User: What is the target?

Reply: It is uS19, a protein of the small ribosomal subunit.

User: Here are the sequences, each numbered sequentially rather than by an antibody scheme.

Target: MVKEFAYRGIPKEELDNMSLEKLFQLFNARQRRSLTRGITDGKRKLIEEIKAAKAGKLKNPIKTHVRDLIILPYMVDVTVNVFSGKEFRPVTIRTEMIGHYLGEYVITNRKVSHGAPGVGASRSSLYVPLK

Starting nanobody: QVQLVESGGGSVQAGGSLRLSCAASGNIRSIDAMGWFRQGPGKEREGVASINTVLDFTYYTDSVKGRFTISQDNAKNTIYLQMNSLKPEDTAMYFCAGAKDFGRLRGRPHPDNYWGRGTQVTVSS

Structure prediction before any mutation:
């Protein structure tokens, strides 16, 4: 049985087509504050590059140290190389990520046992189990 | 340190259209949102429409939804307000506003907003 993705009861198809104004009302207070406050230079640059990629006008791969960008519907299908503490790692934005922070999908390098890098941890957060 | 210059105001009959423009200059990095407020005779200044120029979020007051459209040209640091299906109650002085926080442009005027000098819109029946 395949579980469908939902965000606060909103199915994937509806979320993909939702207006930003309506989506804003569904976000919690922390998310809304992040979207209404002044934007740091790093976030501004990243958002501008994402928009350029969607328009087919981006000339260089997107690289960023920004991890606290809330993912929005118009960012879907863009690949962002996010610094993981050692190297830039690609993250291809998908609908399931909307409302979450970009950094949630970047595996940070840390000292672990050699057989267990933390690659799969973010994947489990993309699914809402059916009861 | 941000200058906002409005244009496009004028007189029009009910049902008509006008397009307002607002160009920002100076330290434009100190704002991340721009928008329009209006003040009719004997009324308080109220938010009409605004846009987060970085994230593209928009706001419209209920009385203009479906009739007014805010847009931007980032290359010119300019926003536009396309006003269609104008009504006599839309008659007001329209002010361009700028702010670092988009939240300051979604209703009541905020004392820390940047303001233009205003442009008059008059809609006759």
């Amino acid at each position: 049985m395949v579980k469908e993705f939902a965000y606060r009861g909103i199915p994937k198809e509806e979320l993909d087509n939702m207006s930003l104004e309506k989506l804003f009302q569904l976000f919690n207070a922390r998310q809304r504050r992040s979207l209404t406050r002044g934007i740091t230079d790093g976030k501004r640059k990243l958002i501008e590059e994402i928009k350029a990629a969607k328009a087919g006008k981006l000339k260089n791969p997107i690289k960023t140290h920004v991890r606290d960008l809330i993912i929005l519907p118009y960012m879907v299908d863009v690949t962002v190389n996010v610094f993981s503490g050692k190297e830039f790692r690609p993250v291809t934005i998908r609908t399931e990520m909307i409302g979450h922070y970009l950094g949630e999908y970047v595996i940070t390098n840390r000292k672990v046992s050699h057989g267990a890098p933390g690659v799969g941890a973010s994947r489990s957060s993309l699914y809402v189990p059916l009861k | 340190q941000v200058q906002l210059v409005e244009s496009g105001g004028g007189s029009v009959q009910a049902g008509g259209s006008l397009r307002l423009s607002c160009a920002a200059s100076g330290n434009i990095r100190s704002i991340d949102a721009m928008g329009w407020f209006r003040q009719g005779p004997g009324k308080e200044r109220e938010g009409v429409a605004s846009i987060n120029t970085v994230l593209d979020f928009t706001y419209y007051t209920d009385s203009v939804k479906g009739r007014f459209t805010i847009s931007q040209d980032n290359a010119k640091n300019t926003i536009y307000l396309q006003m269609n299906s104008l009504k006599p109650e839309d008659t007001a002085m329209y002010f361009c506003a700028g702010a670092k926080d988009f939240g300051r442009l979604r209703g009541r005027p905020h004392p820390d907003n940047y303001w233009g000098r205003g442009t008059q819109v008059t809609v006759s029946s």

Where is the site?

Reply: It combines hydrophobic target residues, including Leu20, Phe24, Leu35, Ile39, Ile47 and Leu72, with exposed backbone from Leu35 to Ile39 and charged Glu21, Arg33, Arg44 and Lys51. All structures and outcomes here are computed, with no experimental confirmation. The baseline is the best design so far, and each variant edits it.

User: How does I31V/V54S stack up against the starting nanobody?

Reply: It is predicted to fall behind. Binder Ile31 in CDR1 makes a backbone hydrogen bond to target Arg44, while Val54 in CDR2 rests against target Ile39, Arg44 and Ile47. The variant has no reliable pose, but small, polar serine plausibly covers those isoleucines poorly.

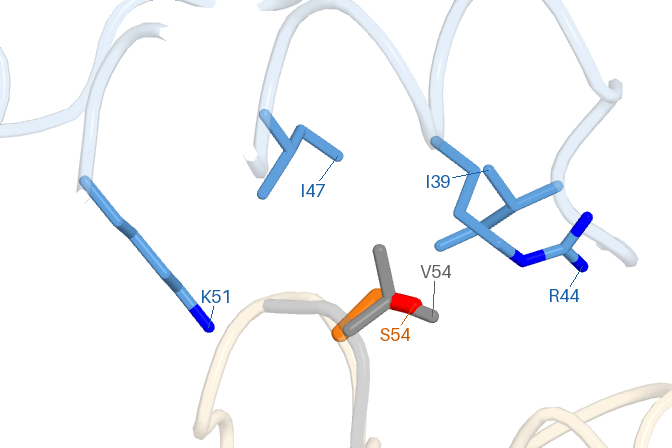
V54S near target Ile39, Arg44, Ile47 and Lys51, with the old side chain gray, the new one orange and target residues blue. Throughout, dashed lines are the polar contacts of just the one model drawn; a bond that most other predictions lack is treated as absent in the text.

User: Report the expected outcome of L55Y/F57L.

Reply: Binding is likely much improved, making this the baseline. In CDR2, Tyr55 keeps leucine's contacts with target Leu35, Ile39 and Ile47 and adds Leu69 and Leu72, though a backbone bond to Tyr74 goes. Binder Leu57 stays on target Leu20 and Phe24, trading Leu35 and Leu72 for Glu21. The larger and smaller side chains may share this hydrophobic surface better as a pair.

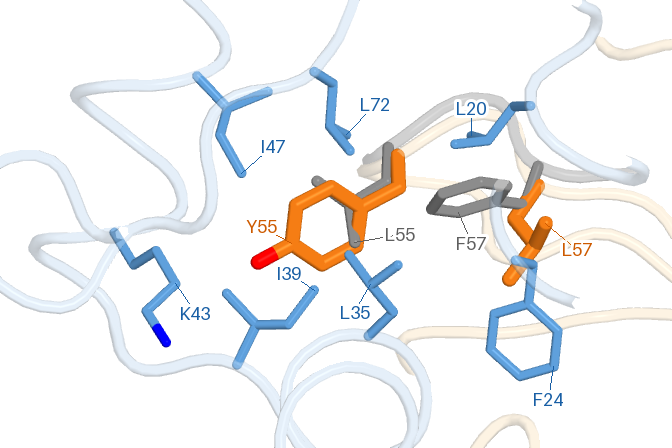
L55Y/F57L among target Leu20, Phe24, Leu35, Ile39, Ile47 and Leu72.

User: With N52E/R106S, would binding suffer?

Reply: Yes, severely, by prediction, and no dependable pose emerges. Binder Asn52 in CDR2 hydrogen-bonds to the backbone of target Leu35, and Arg106 in CDR3 lies against target Phe24. Glutamate cannot donate a hydrogen bond to a backbone carbonyl, and serine is probably too short to reach the ring.

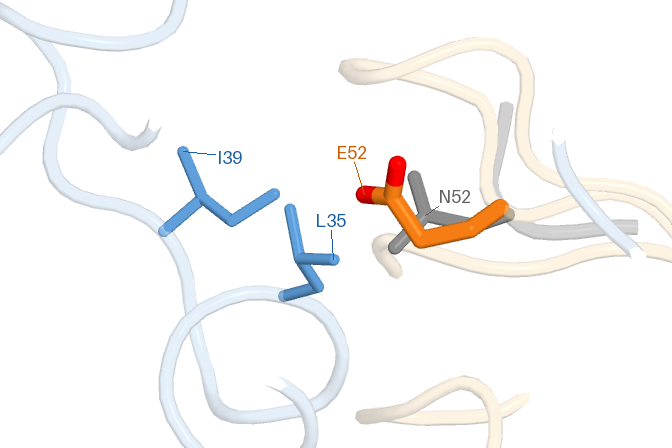
N52E beside target Leu35 and Ile39.

User: Does N52L/R106V leave binding unchanged?

Reply: No, predicted binding goes down. Binder Leu52 touches target Thr36 and Ile39 but loses the bond to Leu35, while Val106 lets go of target Phe24. Binder Asp56 also loses its salt bridge to target Lys51. The new packing apparently cannot cover these losses.

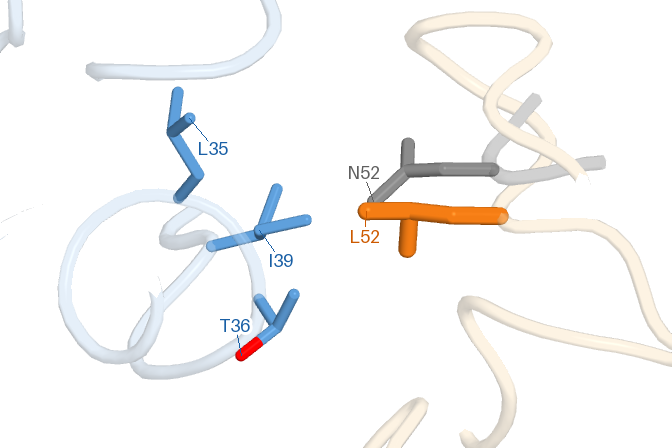
N52L with target Leu35, Thr36 and Ile39.

User: Describe how I28T/N52K/T58V/R104Y binds compared with the baseline.

Reply: It is predicted to bind more tightly and becomes the baseline. Binder Lys52 bonds to the target backbone at Leu35, Thr36 and Arg37, extending asparagine's hold as a long, charged donor can. Val58 in CDR2 keeps threonine's packing on target Glu21 without the hydrogen bonds. Binder positions 28 and 104 make no lasting contact before or after. Binder Asp101 gains a salt bridge to target Arg33, while Asp56 loses its own. Lysine is a plausible contributor, but is not isolated.

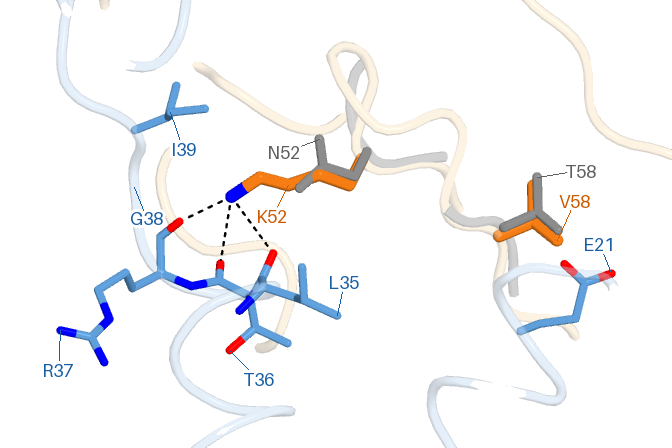
N52K/T58V with target Glu21 and the Leu35 to Ile39 stretch.

User: How does L57R/G103R stack up?

Reply: Far behind in the predictions, with no trustworthy pose. Binder Leu57 covers target Leu20 and Phe24, an awkward place for a charge. Gly103 in CDR3 only grazes target Thr36, and arginine there might be repelled by target Arg33.

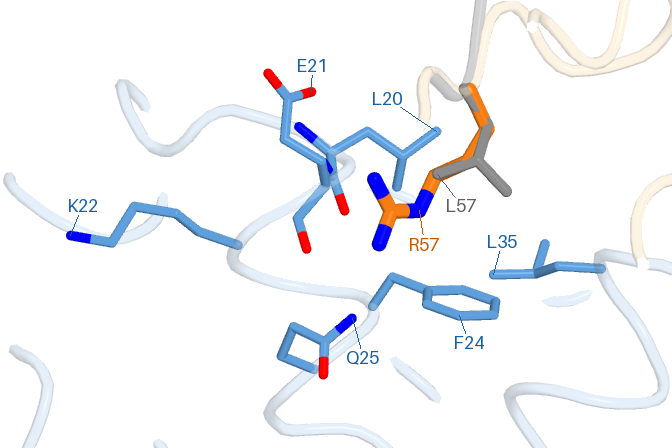
L57R, laid onto the earlier design's pose, near target Leu20, Glu21, Phe24 and Leu35.

User: What is the expected outcome of V54T/Y55P/L57K/G103N?

Reply: Binding is likely badly impaired, and the pose is unresolved. Binder Val54, Tyr55 and Leu57 cover the target's hydrophobic surface from Leu20 to Ile47 and Leu72. Threonine adds polarity, proline removes the aromatic ring and constrains the loop, and lysine adds charge, so any could be responsible. Asn103 replaces a glycine with little contact.

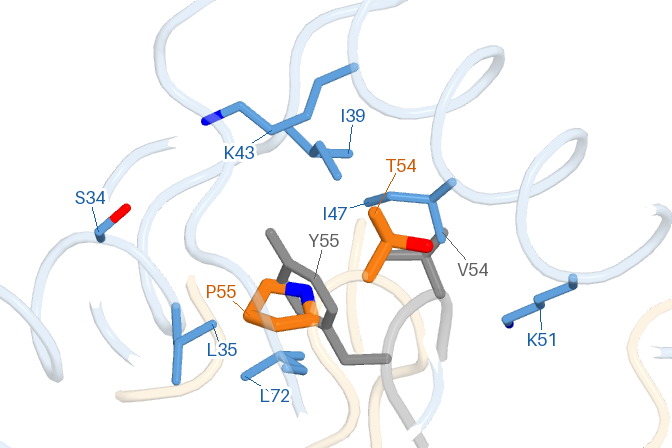
Y55P/V54T, laid onto the earlier design's pose, near target Leu35, Ile39, Ile47 and Leu72.

User: Would binding suffer with L57R/K100H?

Reply: Yes, a large loss is predicted, without a credible pose. Histidine replaces CDR3's Lys100, which lies against target Gly38. Arginine at binder position 57 now recurs in a large loss with a different partner, suggesting that target Leu20 and Phe24 disfavor charge.

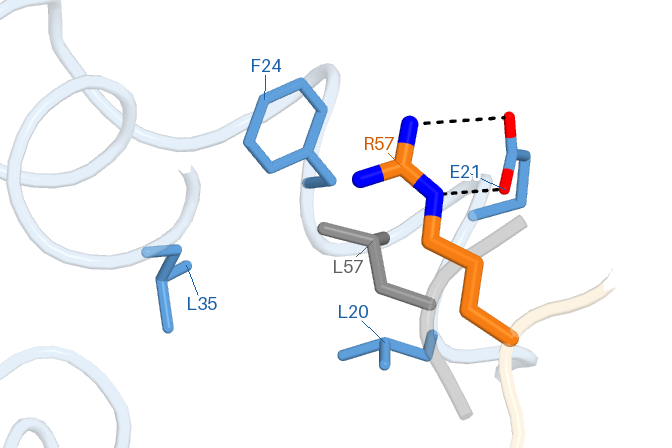
L57R beside target Leu20, Glu21, Phe24 and Leu35.

User: Does K52L/Y55T/K100T/D101W leave binding unchanged?

Reply: No, computed binding drops sharply, and the placement is uncertain. The edits remove binder Lys52's backbone-binding amine, Tyr55's ring, Lys100's long chain beside target Gly38 and Asp101's charge opposite target Arg33. Their effects cannot be separated.

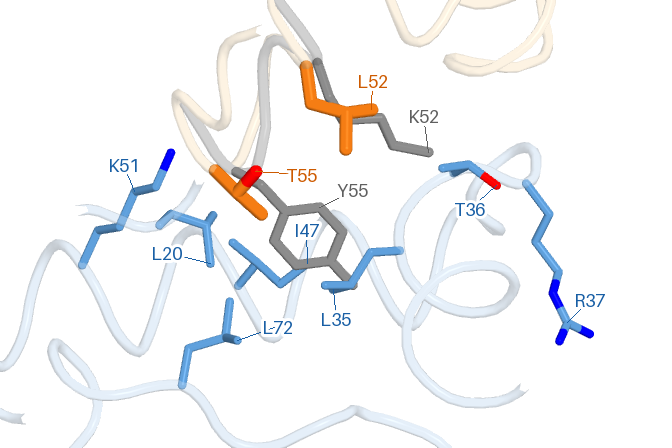
Y55T/K52L, laid onto the earlier design's pose, near target Leu35, Thr36, Arg37, Ile47 and Leu72.

User: Describe how Y55R/V58T binds.

Reply: It is expected to bind far more weakly, with no convincing pose. Threonine at binder position 58, beside target Glu21, was present in earlier baselines. Suspicion therefore falls on Arg55, which brings charge to where tyrosine meets target Leu35, Ile39, Ile47 and Leu72.

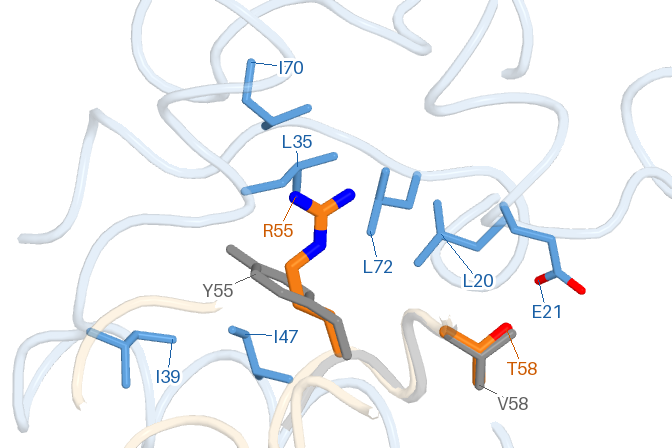
Y55R/V58T, laid onto the earlier design's pose, near target Glu21, Leu35, Ile39, Ile47 and Leu72.

User: How does D101Y/G103N compare?

Reply: It is predicted to trail far behind and yields no reliable pose. Tyrosine cannot keep binder Asp101's salt bridge to target Arg33, a plausible cost, though Asn103 near target Thr36 may also matter.

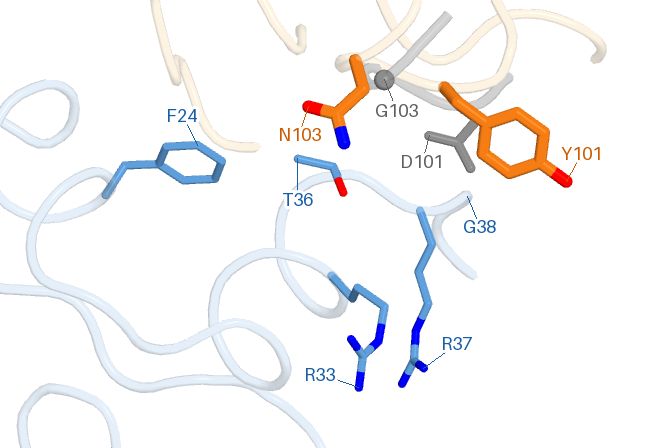
D101Y/G103N near target Arg33, Thr36, Arg37 and Gly38.

User: Report the expected outcome of Y55L/V58I/K100R/G103D.

Reply: Binding is likely comparable, so the baseline stays. Binder Leu55 retains target Ile39 and Ile47 but loses Leu35 and Leu72, and Ile58 only brushes target Glu21. Binder Arg100 stays on target Gly38 and bonds to Ile39's backbone, while Asp103 gains a salt bridge to target Arg33 and a hydrogen bond to Thr36. Polar gains may offset lost packing.

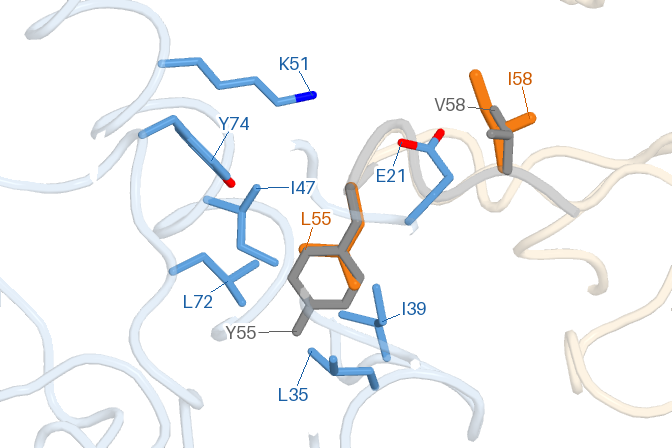
Y55L/V58I with target Glu21, Leu35, Ile39, Ile47 and Leu72.

User: If K100N/G103S were made, would binding suffer?

Reply: No, it is predicted to hold about steady, and the baseline stays. Binder Asn100 swaps lysine's packing on target Gly38 for a backbone-to-backbone bond and removes a positive charge near target Arg44. Binder Ser103 just skims target Arg33 and Thr36. Neither lysine nor glycine seems essential here.

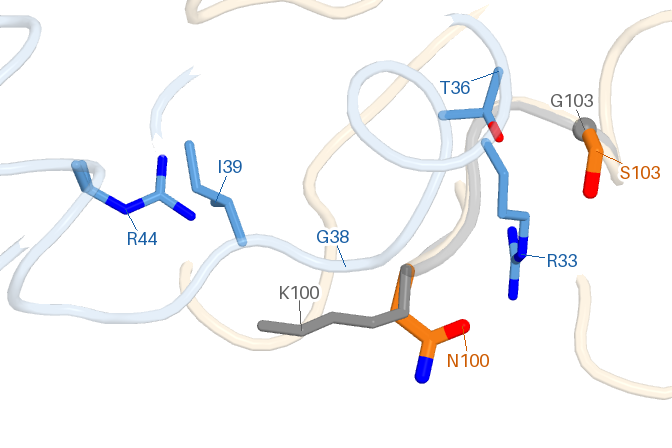
K100N/G103S near target Arg33, Thr36, Gly38 and Arg44.

User: Does R29D/L57W/K100F/D101R leave binding unchanged?

Reply: No, predicted binding falls steeply, with no settled pose. The charge reversals oppose the salt bridges from binder Arg29 in CDR1 to target Asp41 and from binder Asp101 to target Arg33. Binder Trp57 may crowd target Leu20 and Phe24, and Phe100 puts a ring by target Gly38. No single cause stands out.

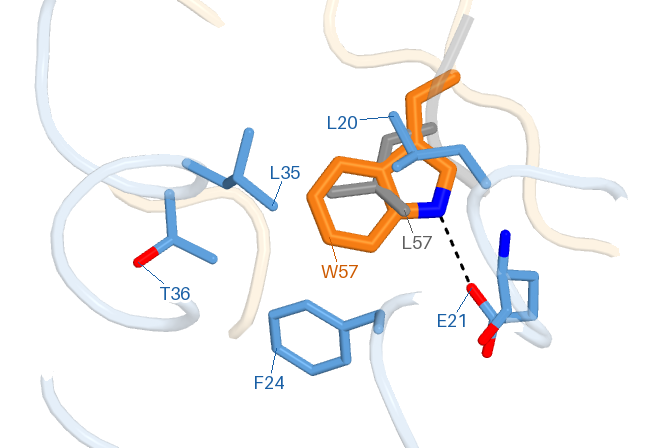
L57W beside target Leu20, Glu21, Phe24 and Leu35.

User: Describe how V58G/F102W binds.

Reply: It is modelled as binding more tightly and becomes the baseline. In CDR3, Trp102 keeps phenylalanine's packing and backbone bond with target Thr36 and also reaches target Phe24, which binder Arg106 releases. Binder Gly58 exchanges packing on target Glu21 for a backbone hydrogen bond. The broader ring and the more flexible backbone could both help.

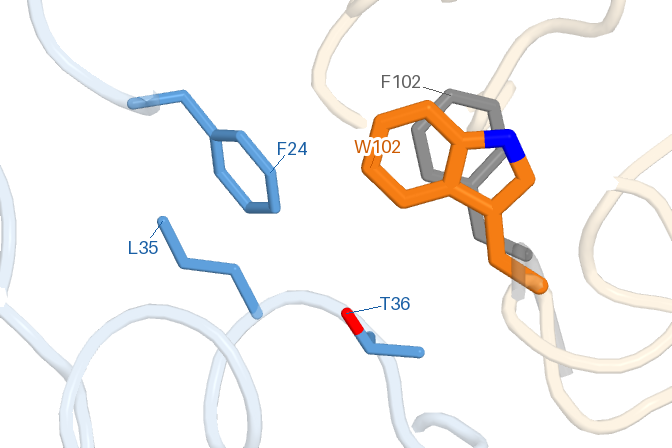
F102W with target Phe24, Leu35 and Thr36.

User: How does Y55E/L57I/W102M/G103L stack up?

Reply: Far behind, by prediction. Binder Glu55 keeps only target Ile47 of tyrosine's partners, and Met102 holds target Thr36 but loses Phe24. Binder Ile57 trades target Glu21 for Leu35, and Leu103 settles against target Arg33 and Thr36. These additions apparently cannot replace the aromatic packing.

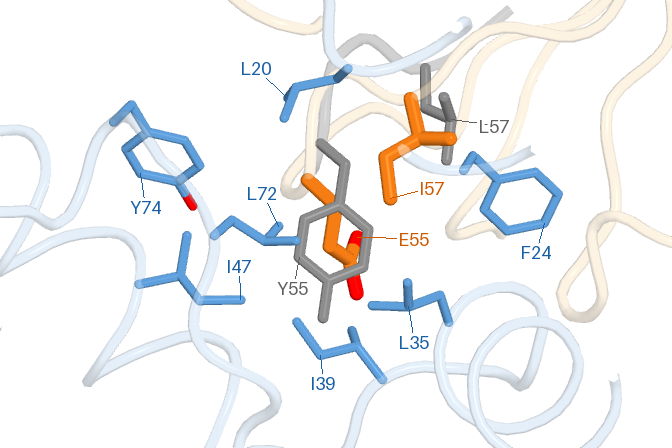
Y55E/L57I among target Leu20, Phe24, Leu35, Ile39, Ile47 and Leu72.

User: What is expected of K52H/Y55L/L57F/K100R?

Reply: Binding is likely greatly impaired. Binder His52 still touches target Ile39 but loses lysine's backbone bonds. Binder Leu55 and Phe57 restore the starting pair, with target Leu72 passing from the former position to the latter, and Arg100 keeps lysine's contacts. Binder Gly58's bond to target Glu21 and Asp101's bridge to target Arg33 also go. Since Leu55 and Arg100 appeared in a level variant, His52 and Phe57 are the likelier causes.

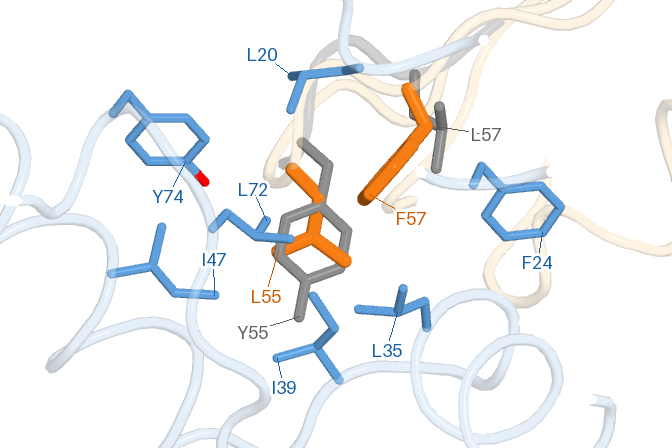
Y55L/L57F among target Leu20, Phe24, Leu35, Ile39, Ile47 and Leu72.

User: Which design is best overall?

Reply: The one carrying I28T/N52K/L55Y/F57L/T58G/F102W/R104Y. It is predicted to bind far better than the start, with moderate confidence in its interface.

Its sequence: QVQLVESGGGSVQAGGSLRLSCAASGNTRSIDAMGWFRQGPGKEREGVASIKTVYDLGYYTDSVKGRFTISQDNAKNTIYLQMNSLKPEDTAMYFCAGAKDWGYLRGRPHPDNYWGRGTQVTVSS

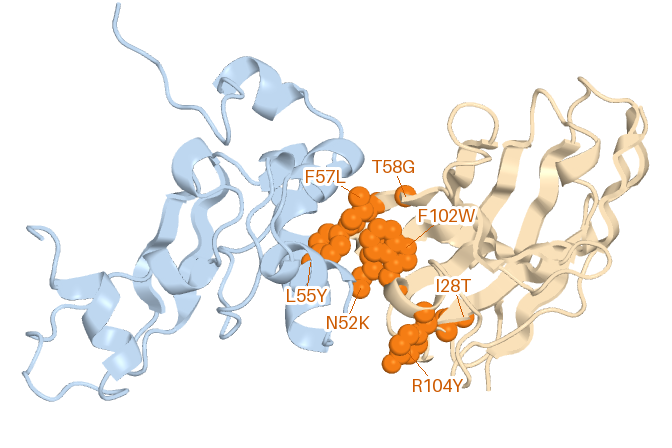
The whole final complex, with the target pale blue, the binder pale orange and side chains that differ from the start as orange spheres.

User: What does this target want from a binder?

Reply: The predictions favor a hydrophobic CDR2, with Val54 on target Ile39 and Ile47, Tyr55 reaching across to target Leu35 and Leu72, and Leu57 on target Leu20 and Phe24. They favor a hydrogen-bond donor such as lysine at binder position 52 for the target backbone at Leu35 to Arg37, and Gly58 bonding through its backbone to target Glu21. In CDR3, they favor acidic Asp101 opposite target Arg33 and a large aromatic at 102 spanning target Phe24 and Thr36. Binder Asp32, never edited, pairs with target Arg44, while binder positions 100 and 103 tolerate some polar replacements.

The predictions disfavor charge at binder positions 55 and 57, polar residues at 54, glutamate, leucine or histidine at 52, and losing the acid at 101. Because edits always come in combination, each single-position preference remains an inference.